Designing a nanobody against a Clp R domain-containing protein

The starting design was a 122-residue nanobody that sat across two stretches of helix and loop on a Clp R domain-containing protein from Actinomycetes. All structures and outcomes here were computed, and none was checked by experiment.

Target sequence: MGKVNVYLPNDLERAVRAAGLSISAICQAALQRELSALERLRSEGQAPYTPRLRAILDGAKADQARQGRDVTALDLAGAIARHGENLGARTLTALGIELPEPQPESAAAATDGHSRLAPDAVDVLTAAYKVAAEMRHQHLGTEHVVIALAAEDSPLHDVFSVLGISDRLVQQQVERLLDNPWTTDHAAPEDNTARLDRLDQEVQRIAAEIANLRATDA

Starting nanobody: QVQLQESGGGLVQAGGSLRLSCAKSGREFRNAYFGWFRQAPGKEREFVAAINEKTEFENYADSVKGRFTILRDKGMNTAYLQMNSLEPEDTAVYYCAAVNLGKGRGSAKFFWGQGTQVTVSS

Backbone model:
Amino acid sequence: MGKVNVYLPNDLERAVRAAGLSISAICQAALQRELSALERLRSEGQAPYTPRLRAILDGAKADQARQGRDVTALDLAGAIARHGENLGARTLTALGIELPEPQPESAAAATDGHSRLAPDAVDVLTAAYKVAAEMRHQHLGTEHVVIALAAEDSPLHDVFSVLGISDRLVQQQVERLLDNPWTTDHAAPEDNTARLDRLDQEVQRIAAEIANLRATDA
Amino acid sequence: QVQLQESGGGLVQAGGSLRLSCAKSGREFRNAYFGWFRQAPGKEREFVAAINEKTEFENYADSVKGRFTILRDKGMNTAYLQMNSLEPEDTAVYYCAAVNLGKGRGSAKFFWGQGTQVTVSS
């Protein structure tokens, strides 16, 4: 059994101690949940996507199925940009980012007429999930994807770096748009109602898991 | 293909100003960005400023924000870098670049000028 040290803000530490919660049990459950989510994303393409990102992914899969190939990272970026009514696309526009045209040989061939995510698209979504977690966001949205696209190990890194735009600058722009919704067009950036519903569901799931752990910890 | 020629460099005292020019010749319909880069002695080339030629959005390195401005003359195929409040640390060879995104991943192409020397004395 390994030991890990964590920093907790003083207010959180006091509240956890006052409630009599097991920090070790909560951390183990949380870590296992995150590892399972990453594994599901890598193997099955399942993650807690916002409804907007899920719709964009489904549309991209349908479009690439008609062309007989899987969805690449560039196809995903293009689908986000073409949809336009999402925070990722607004971030790209605000930063003046242009996307290169897709190149057919850069995509894996689709199998059995059912389009999948290509390995580089899975890698970008995995990185985007980690970005969302670092930002303490519970769902994976288009904004996290475009931040991940700007990272040094991204297949589209050069699209951003030629303008001197790092993934940190992309994240700052995302945060500016979230703090000032007046900079968005006629549509809301992401569907905040659906975000709040998913967050509420996740809080309820976490609360139930904690209750189960306390019941079995005895 | 795009050919670029910088001009306007020289010697200036700290606190002074210079305006660099970049004349573009040739045709490249897929140029997405125009930028300025610099290379100080013993250092690698670094980003200074860029503009998206289609949308006109601008980005600047933190070290030059508020002091440098990209200017364009749409009718003359000339772009400028207005450099104000110059500091000795701005001493470098300045290059203009046109960037073509091409197709696919890792396809960005830079077309560089020959460079112009800027020297800021204290």
């Amino acid at each position: 059994m390994g030991k890990v040290n964590v920093y907790l803000p003083n207010d959180l530490e006091r509240a956890v101690r006052a409630a009599g919660l097991s920090i070790s049990a909560i951390c183990q459950a949380a870590l296992q949940r995150e590892l399972s989510a990453l594994e599901r994303l890598r193997s099955e393409g399942q993650a807690p996507y916002t409804p907007r990102l899920r719709a964009i992914l489904d549309g991209a899969k349908a479009d690439q199925a008609r062309q007989g190939r899987d969805v690449t990272a560039l196809d995903l970026a293009g689908a986000i940009a073409r949809h336009g009514e999402n925070l990722g696309a607004r971030t790209l526009t605000a930063l003046g980012i242009e996307l290169p045209e897709p190149q057919p040989e850069s995509a894996a061939a689709a199998t059995d007429g059912h389009s999948r995510l290509a390995p580089d698209a899975v890698d970008v979504l995995t990185a985007a999930y980690k970005v969302a977690a670092e930002m303490r966001h519970q769902h994976l949205g288009t904004e996290h994807v475009v931040i991940a696209l700007a990272a040094e190990d991204s297949p589209l890194h050069d699209v951003f770096s030629v303008l001197g735009i790092s993934d940190r600058l992309v994240q700052q722009q995302v945060e500016r748009l979230l703090d000032n919704p007046w900079t968005t067009d006629h549509a809301a950036p992401e569907d905040n109602t659906a975000r709040l519903d998913r967050l509420d569901q996740e809080v309820q799931r976490i609360a139930a898991e904690i209750a189960n752990l306390r019941a079995t910890d005895a | 293909q795009v050919q670029l020629q910088e001009s306007g460099g020289g010697l200036v005292q700290a606190g002074g100003s210079l305006r660099l020019s970049c004349a573009k010749s040739g045709r490249e319909f897929r140029n997405a960005y125009f930028g300025w880069f610099r290379q100080a002695p013993g250092k690698e080339r670094e980003f200074v400023a860029a503009i998206n030629e289609k949308t006109e959005f601008e980005n600047y390195a933190d070290s030059v924000k508020g002091r440098f401005t990209i200017l364009r003359d749409k009718g003359m195929n000339t772009a400028y870098l207005q450099m104000n409040s110059l500091e000795p640390e701005d001493t470098a060879v300045y290059y203009c670049a046109a960037v073509n995104l091409g197709k696919g991943r890792g396809s960005a192409k830079f077309f560089w000028g020959q460079g112009t020397q800027v020297t800021v004395s204290s």

Numbering runs sequentially along each chain and follows no antibody scheme. Binder Tyr33, Phe47, Ala50, Val99 and Phe110 gathered around a hydrophobic patch formed by target Val162 and Leu163, while binder Phe57 lay against target Ala94 through Gly96. Binder Tyr33, Asn52, Asn59 and Gly104 hydrogen-bonded to the target backbone at Glu98, Gly96, Leu163 and Glu101, respectively. Each variant was made from the running best, initially this design, and compared with it.

The first variant changed Tyr33 to Trp, Arg105 to Met, Gly106 to Ile and Ala108 to Thr, and predicted binding was greatly reduced. No reliable pose emerged. Trp lacks the hydroxyl with which Tyr33, in CDR1, could bond to the target backbone, but the three CDR3 substitutions may also have contributed.

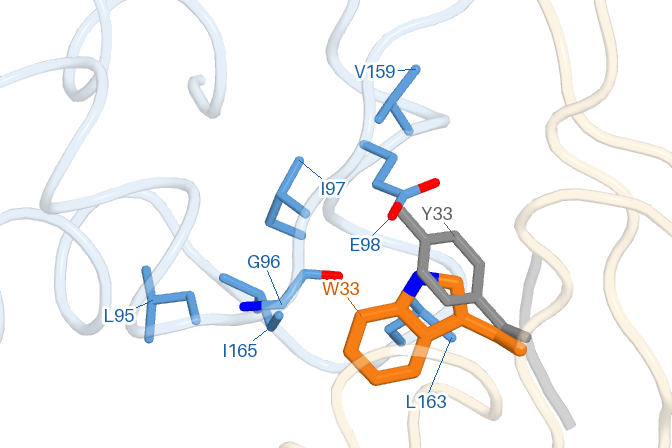
Tyr33 to Trp near target Glu98 and Leu163, with the old side chain gray, the new one orange and target residues blue. Only one of the repeated predictions is pictured each time, with dashes for its possible hydrogen bonds; some don't hold up in repeat predictions, and the text doesn't count them.

Phe57 to Tyr, in CDR2, was predicted to impair binding severely. The Phe ring had rested on target Ala94, Leu95 and Gly96, and the variant could not be placed with confidence. The added hydroxyl may have lacked room or a polar partner there.

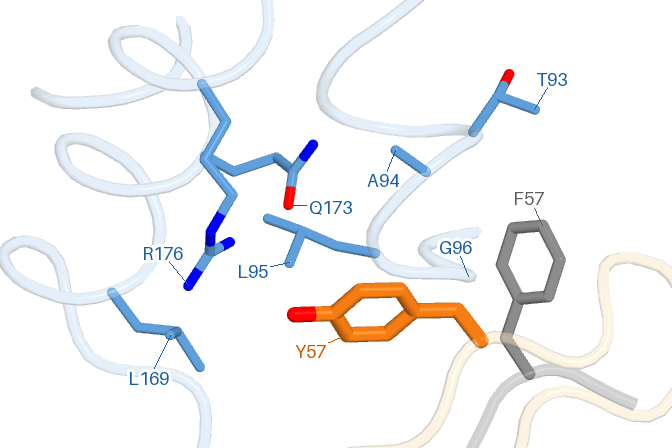
Phe57 to Tyr beside target Ala94, Leu95 and Gly96.

Combining Ala32 to Arg, Tyr33 to Leu, Asn52 to Asp and Thr55 to Asp was expected to hurt binding badly. The pose was uncertain. Leu cannot reproduce the Tyr33 hydrogen bond, and the new aspartates would put negative charge near target Gly96 and Glu98, though neither explanation was isolated.

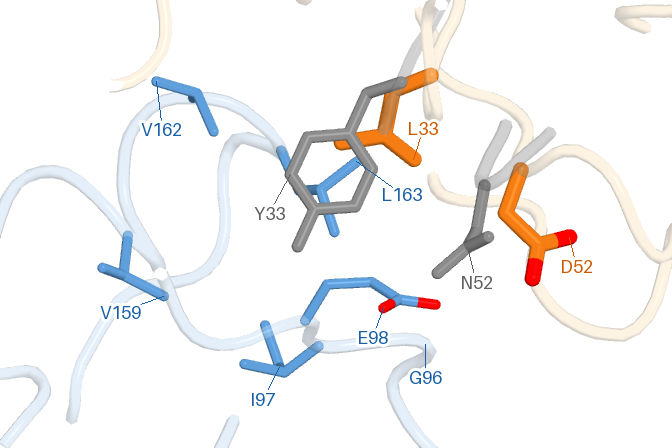
Tyr33 to Leu and Asn52 to Asp, laid onto the earlier pose, near target Gly96, Glu98 and Leu163.

With Arg105 to Lys, predicted binding was essentially unchanged. Arg had leaned on target Pro155, whereas Lys only grazed target Leu74, and binder Lys103 lost its packing against target Glu101. Those CDR3 contacts apparently mattered little, and the substitution was not kept.

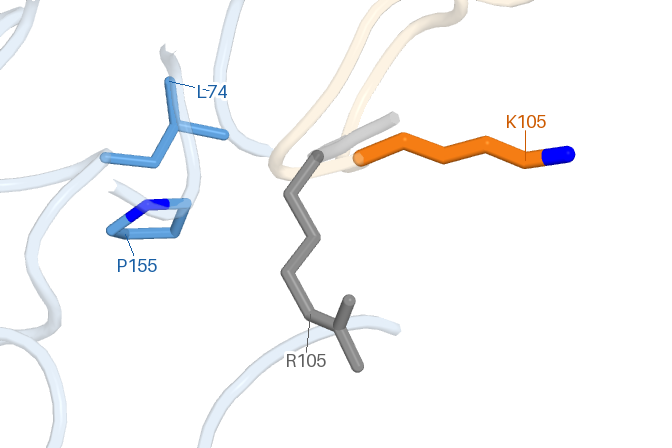
Arg105 to Lys near target Leu74 and Pro155.

Ala50 to Ile, Leu101 to Arg, Lys103 to Trp and Gly104 to Phe together reduced predicted binding. The original residues had met target Leu163, Glu98 and Glu101. Every replacement was larger, so crowding was plausible, but there was no dependable structure to show it.

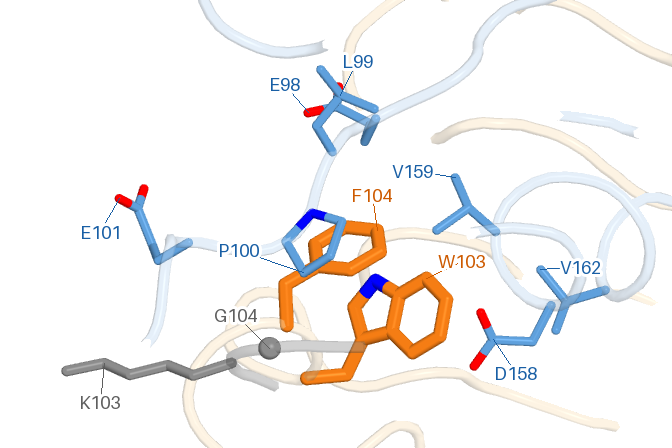
Lys103 to Trp and Gly104 to Phe, laid onto the earlier pose, near target Pro100 and Glu101.

Gly102 to Arg, in CDR3, was predicted to improve binding and gave a new running best. Gly had brushed target Pro100 and Glu101, and Arg merely brushed Pro100, so direct contact did not explain the gain. Nearby, binder Ala108 gained packing and a backbone hydrogen bond with target Asp158, and binder Leu101 moved from target Glu98 to Val159, while binder Lys103 and Arg105 lost packing. Replacing a flexible glycine may have favored a different loop shape.

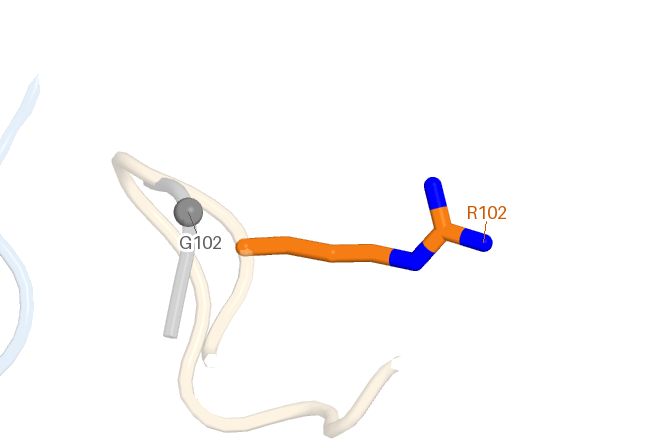
Gly102 to Arg, with no target residue close enough to draw.

On that background, Gly104 to Phe left predicted binding about the same. A backbone-to-backbone hydrogen bond with target Glu101 gave way to ring packing on target Pro100 and Leu156. Binder Tyr33 and Leu101 added packing, but binder Ala108 lost its hydrogen bond. Gains and losses seemed to cancel, and Gly104 stayed.

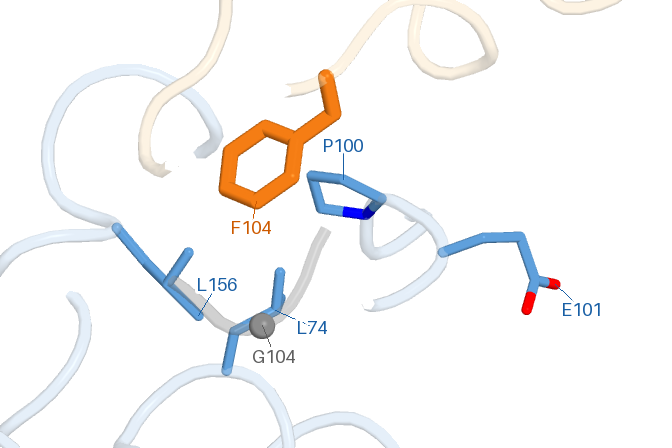
Gly104 to Phe near target Pro100, Glu101 and Leu156, with the old binder laid onto the new pose.

The next variant carried Tyr33 to Phe, Phe57 to Met, Leu101 to Tyr and Ser107 to Phe, and predicted binding fell sharply. It removed the hydroxyl facing target Glu98 and added rings at positions near target Pro100, Val159 and Asp158. Without a trustworthy pose, the cause remained open.

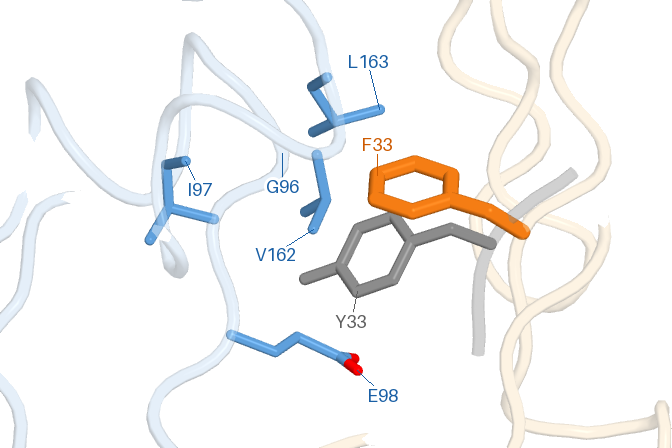
Tyr33 to Phe, laid onto the earlier pose, near target Glu98, Val162 and Leu163.

Phe57 to Val, Lys103 to Arg, Gly106 to Pro and Ala108 to Pro together greatly improved predicted binding, and all four joined Arg102 in the running best. Val57 kept the contact with target Leu95 and Gly96 using a smaller nonpolar side chain. Where Lys103 had only skimmed target Glu101 and Gln103, Arg lay against both and hydrogen-bonded to the backbone of target Pro102. Binder Pro106 turned glancing contacts into packing on target Pro155 and Leu156, while binder Pro108 traded the alanine's hold on target Asp158 for packing on Val162.

Elsewhere, binder Asn52 gained a hydrogen bond to target Glu98, and binder Asn59 switched its backbone partner from target Leu163 to Leu95. The prolines may have stiffened CDR3 while offering nonpolar rings to a nonpolar surface, but no single substitution could be credited.

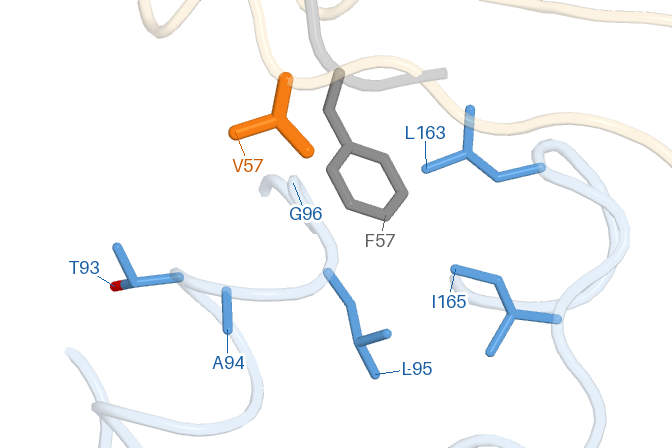
Phe57 to Val beside target Leu95 and Gly96.

Changing Asn52 to Thr, Leu101 to Gln, Ser107 to Glu and Phe110 to Pro was predicted to impair binding strongly. The pose shifted, and Thr52 met target Leu163 instead of bonding to Gly96 and Glu98. Gln101 found no stable contact where Leu had covered target Glu98 through Pro100. Glu107 lost the serine's hydrogen bond to target Asp158, perhaps through repulsion between like charges, although binder Pro110 still reached target Val162.

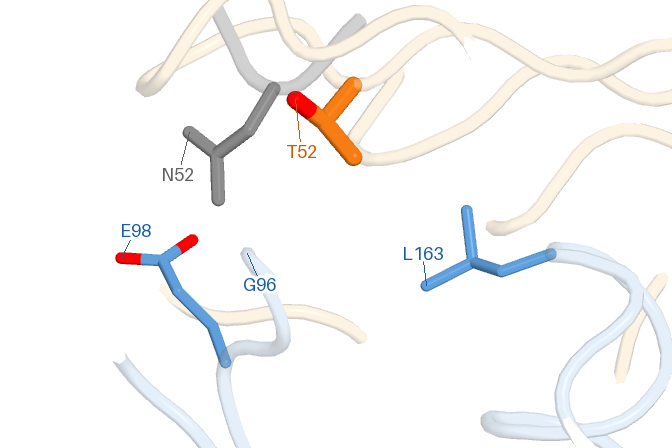
Asn52 to Thr near target Gly96, Glu98 and Leu163.

Asn52 to His alone reduced predicted binding. His still hydrogen-bonded to target Glu98 but lost the packing there and the bond to the Gly96 backbone. Binder Lys54 also lost its salt bridge to target Glu98, and a new one between binder Arg103 and target Glu101 evidently did not compensate. The compact Asn amide seemed better shaped to bridge this loop.

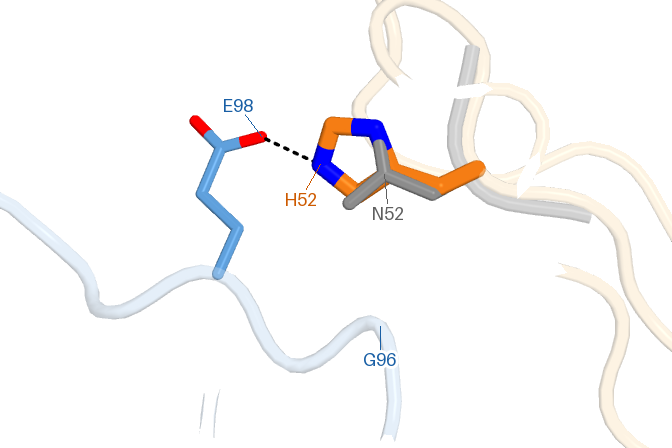
Asn52 to His near target Gly96 and Glu98, with the old binder laid onto the new pose.

By itself, Tyr33 to Phe was expected to hurt binding. The ring kept its packing and added target Ile97, but the hydrogen bond to the Glu98 backbone disappeared. So did the polar links from binder Asn52 and Lys54 to target Glu98, and from binder Ser107 to target Asp158. Since only a hydroxyl had been removed, that group probably helped position the surrounding network.

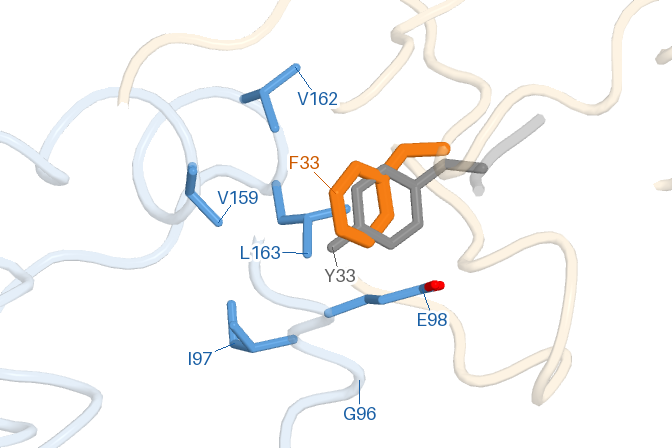
Tyr33 to Phe among target Ile97, Glu98, Val162 and Leu163.

With Tyr33 to Pro, Arg105 to Phe, Ser107 to Thr and Phe110 to Val, predicted binding was reduced. In a shifted pose, Pro33 retained only target Leu163, and Phe105 remained peripheral. Thr107 lost the hydrogen bond to target Asp158, while binder Val110 left target Val162 and bonded to Asp158 through its own backbone. Losing the tyrosine was a likely contributor, given the previous variant.

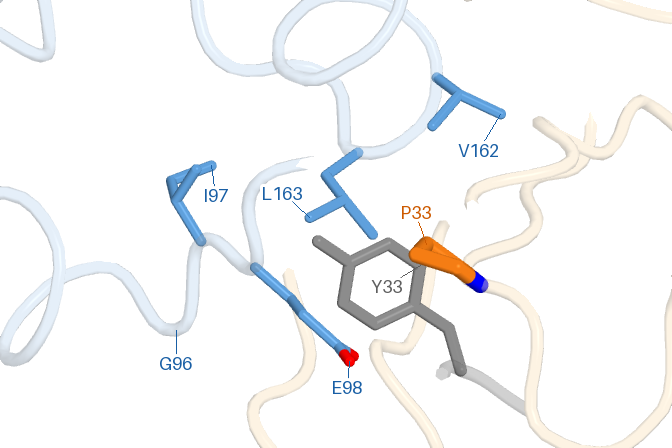
Tyr33 to Pro near target Glu98, Val162 and Leu163.

Tyr33 to Phe, Asn52 to Ser, Lys54 to Ser and Arg105 to Lys together produced a large drop in predicted binding. Both serines hydrogen-bonded to target Glu98, but the salt bridge and the bonds to the target backbone at Gly96 and Glu98 were gone. Binder Lys105 stayed as marginal as Arg. Simply offering polar groups to the glutamate appeared insufficient.

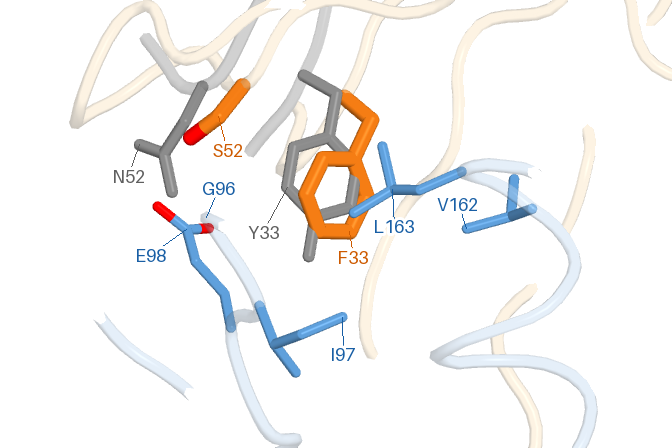
Tyr33 to Phe and Asn52 to Ser near target Gly96, Glu98 and Leu163.

Arg102 to Phe was predicted to impair binding severely. Arg had hardly touched target Pro100 and the variant had no reliable pose, so contacts did not explain the result. With Arg outperforming both Gly and Phe, an effect on loop shape or a longer-range attraction to this acidic surface was possible.

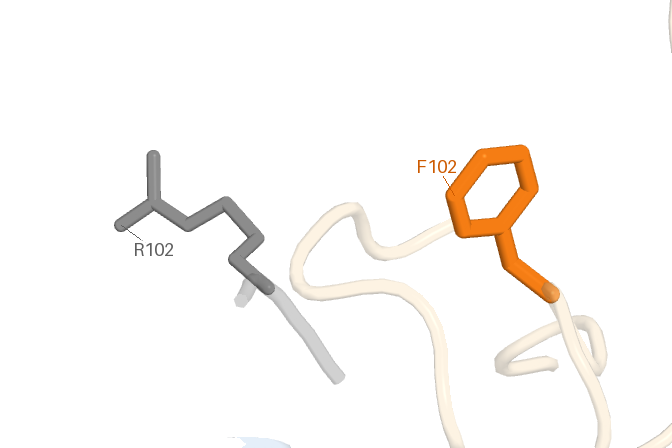
Arg102 to Phe, laid onto the earlier pose, with no target residue close enough to draw.

After Pro106 to Leu, predicted binding was effectively unchanged, and Pro was retained. Leu preserved the packing on target Pro155 and Leu156 and also reached Leu74. This suggested that a nonpolar side chain sufficed here, even without the rigidity of proline.

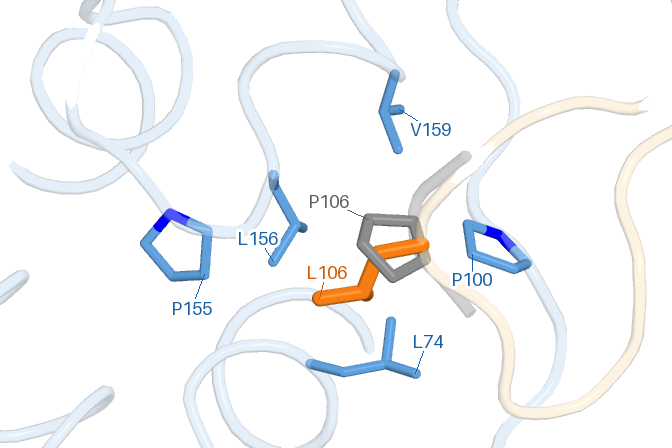
Pro106 to Leu beside target Leu74, Pro155 and Leu156.

A variant with Thr55 to Pro, Arg103 to Lys, Gly104 to Arg and Pro106 to Glu was expected to hurt binding greatly. Its placement was uncertain. It altered the residues holding target Glu101 through Gln103 and introduced a charge where proline had met nonpolar target Pro155 and Leu156, either of which might have been costly.

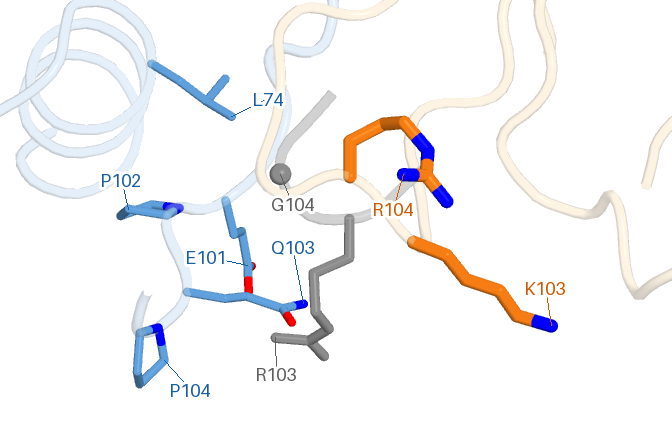
Arg103 to Lys and Gly104 to Arg near target Glu101, Pro102 and Gln103.

The best design overall carried Phe57 to Val, Gly102 to Arg, Lys103 to Arg, Gly106 to Pro and Ala108 to Pro. Its interface was modelled with confidence, and its predicted binding was greatly improved over the start.

Final nanobody: QVQLQESGGGLVQAGGSLRLSCAKSGREFRNAYFGWFRQAPGKEREFVAAINEKTEVENYADSVKGRFTILRDKGMNTAYLQMNSLEPEDTAVYYCAAVNLRRGRPSPKFFWGQGTQVTVSS

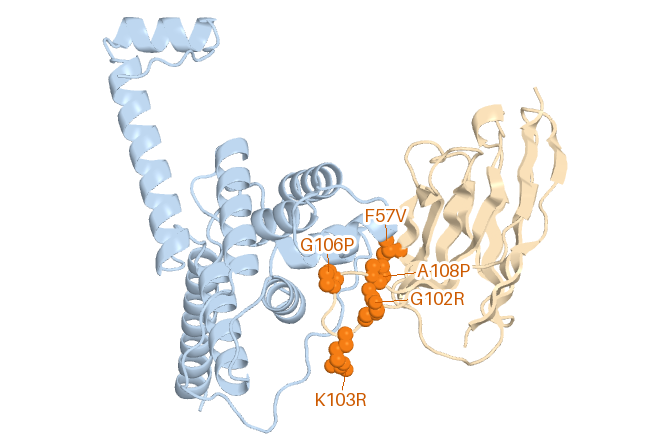
The whole final complex, with the target pale blue, the binder pale orange and side chains that differ from the start as orange spheres.

For this target, the predictions favored a binder that hydrogen-bonded along the loop from Leu95 to Gln103 while covering the neighboring hydrophobic patch. The clearest preferences were for binder Tyr33, with its ring on the patch and its hydroxyl at the target Glu98 backbone, binder Asn52, bridging target Gly96 and Glu98, and binder Arg102, despite its scant contact. Binder Lys54, Arg103 and Ser107 supplied further polar links, though none was varied alone. Nonpolar residues suited binder positions 57, 101, 106 and 108, alongside Phe47, Val99 and Phe110 on the patch, and there was some latitude at 104, 105 and 106.

The predictions argued against removing the Tyr33 hydroxyl, replacing Asn52, putting Tyr at 57 or putting Phe at 102. Every variant that added an acidic residue also fared much worse, although always in combination with other substitutions.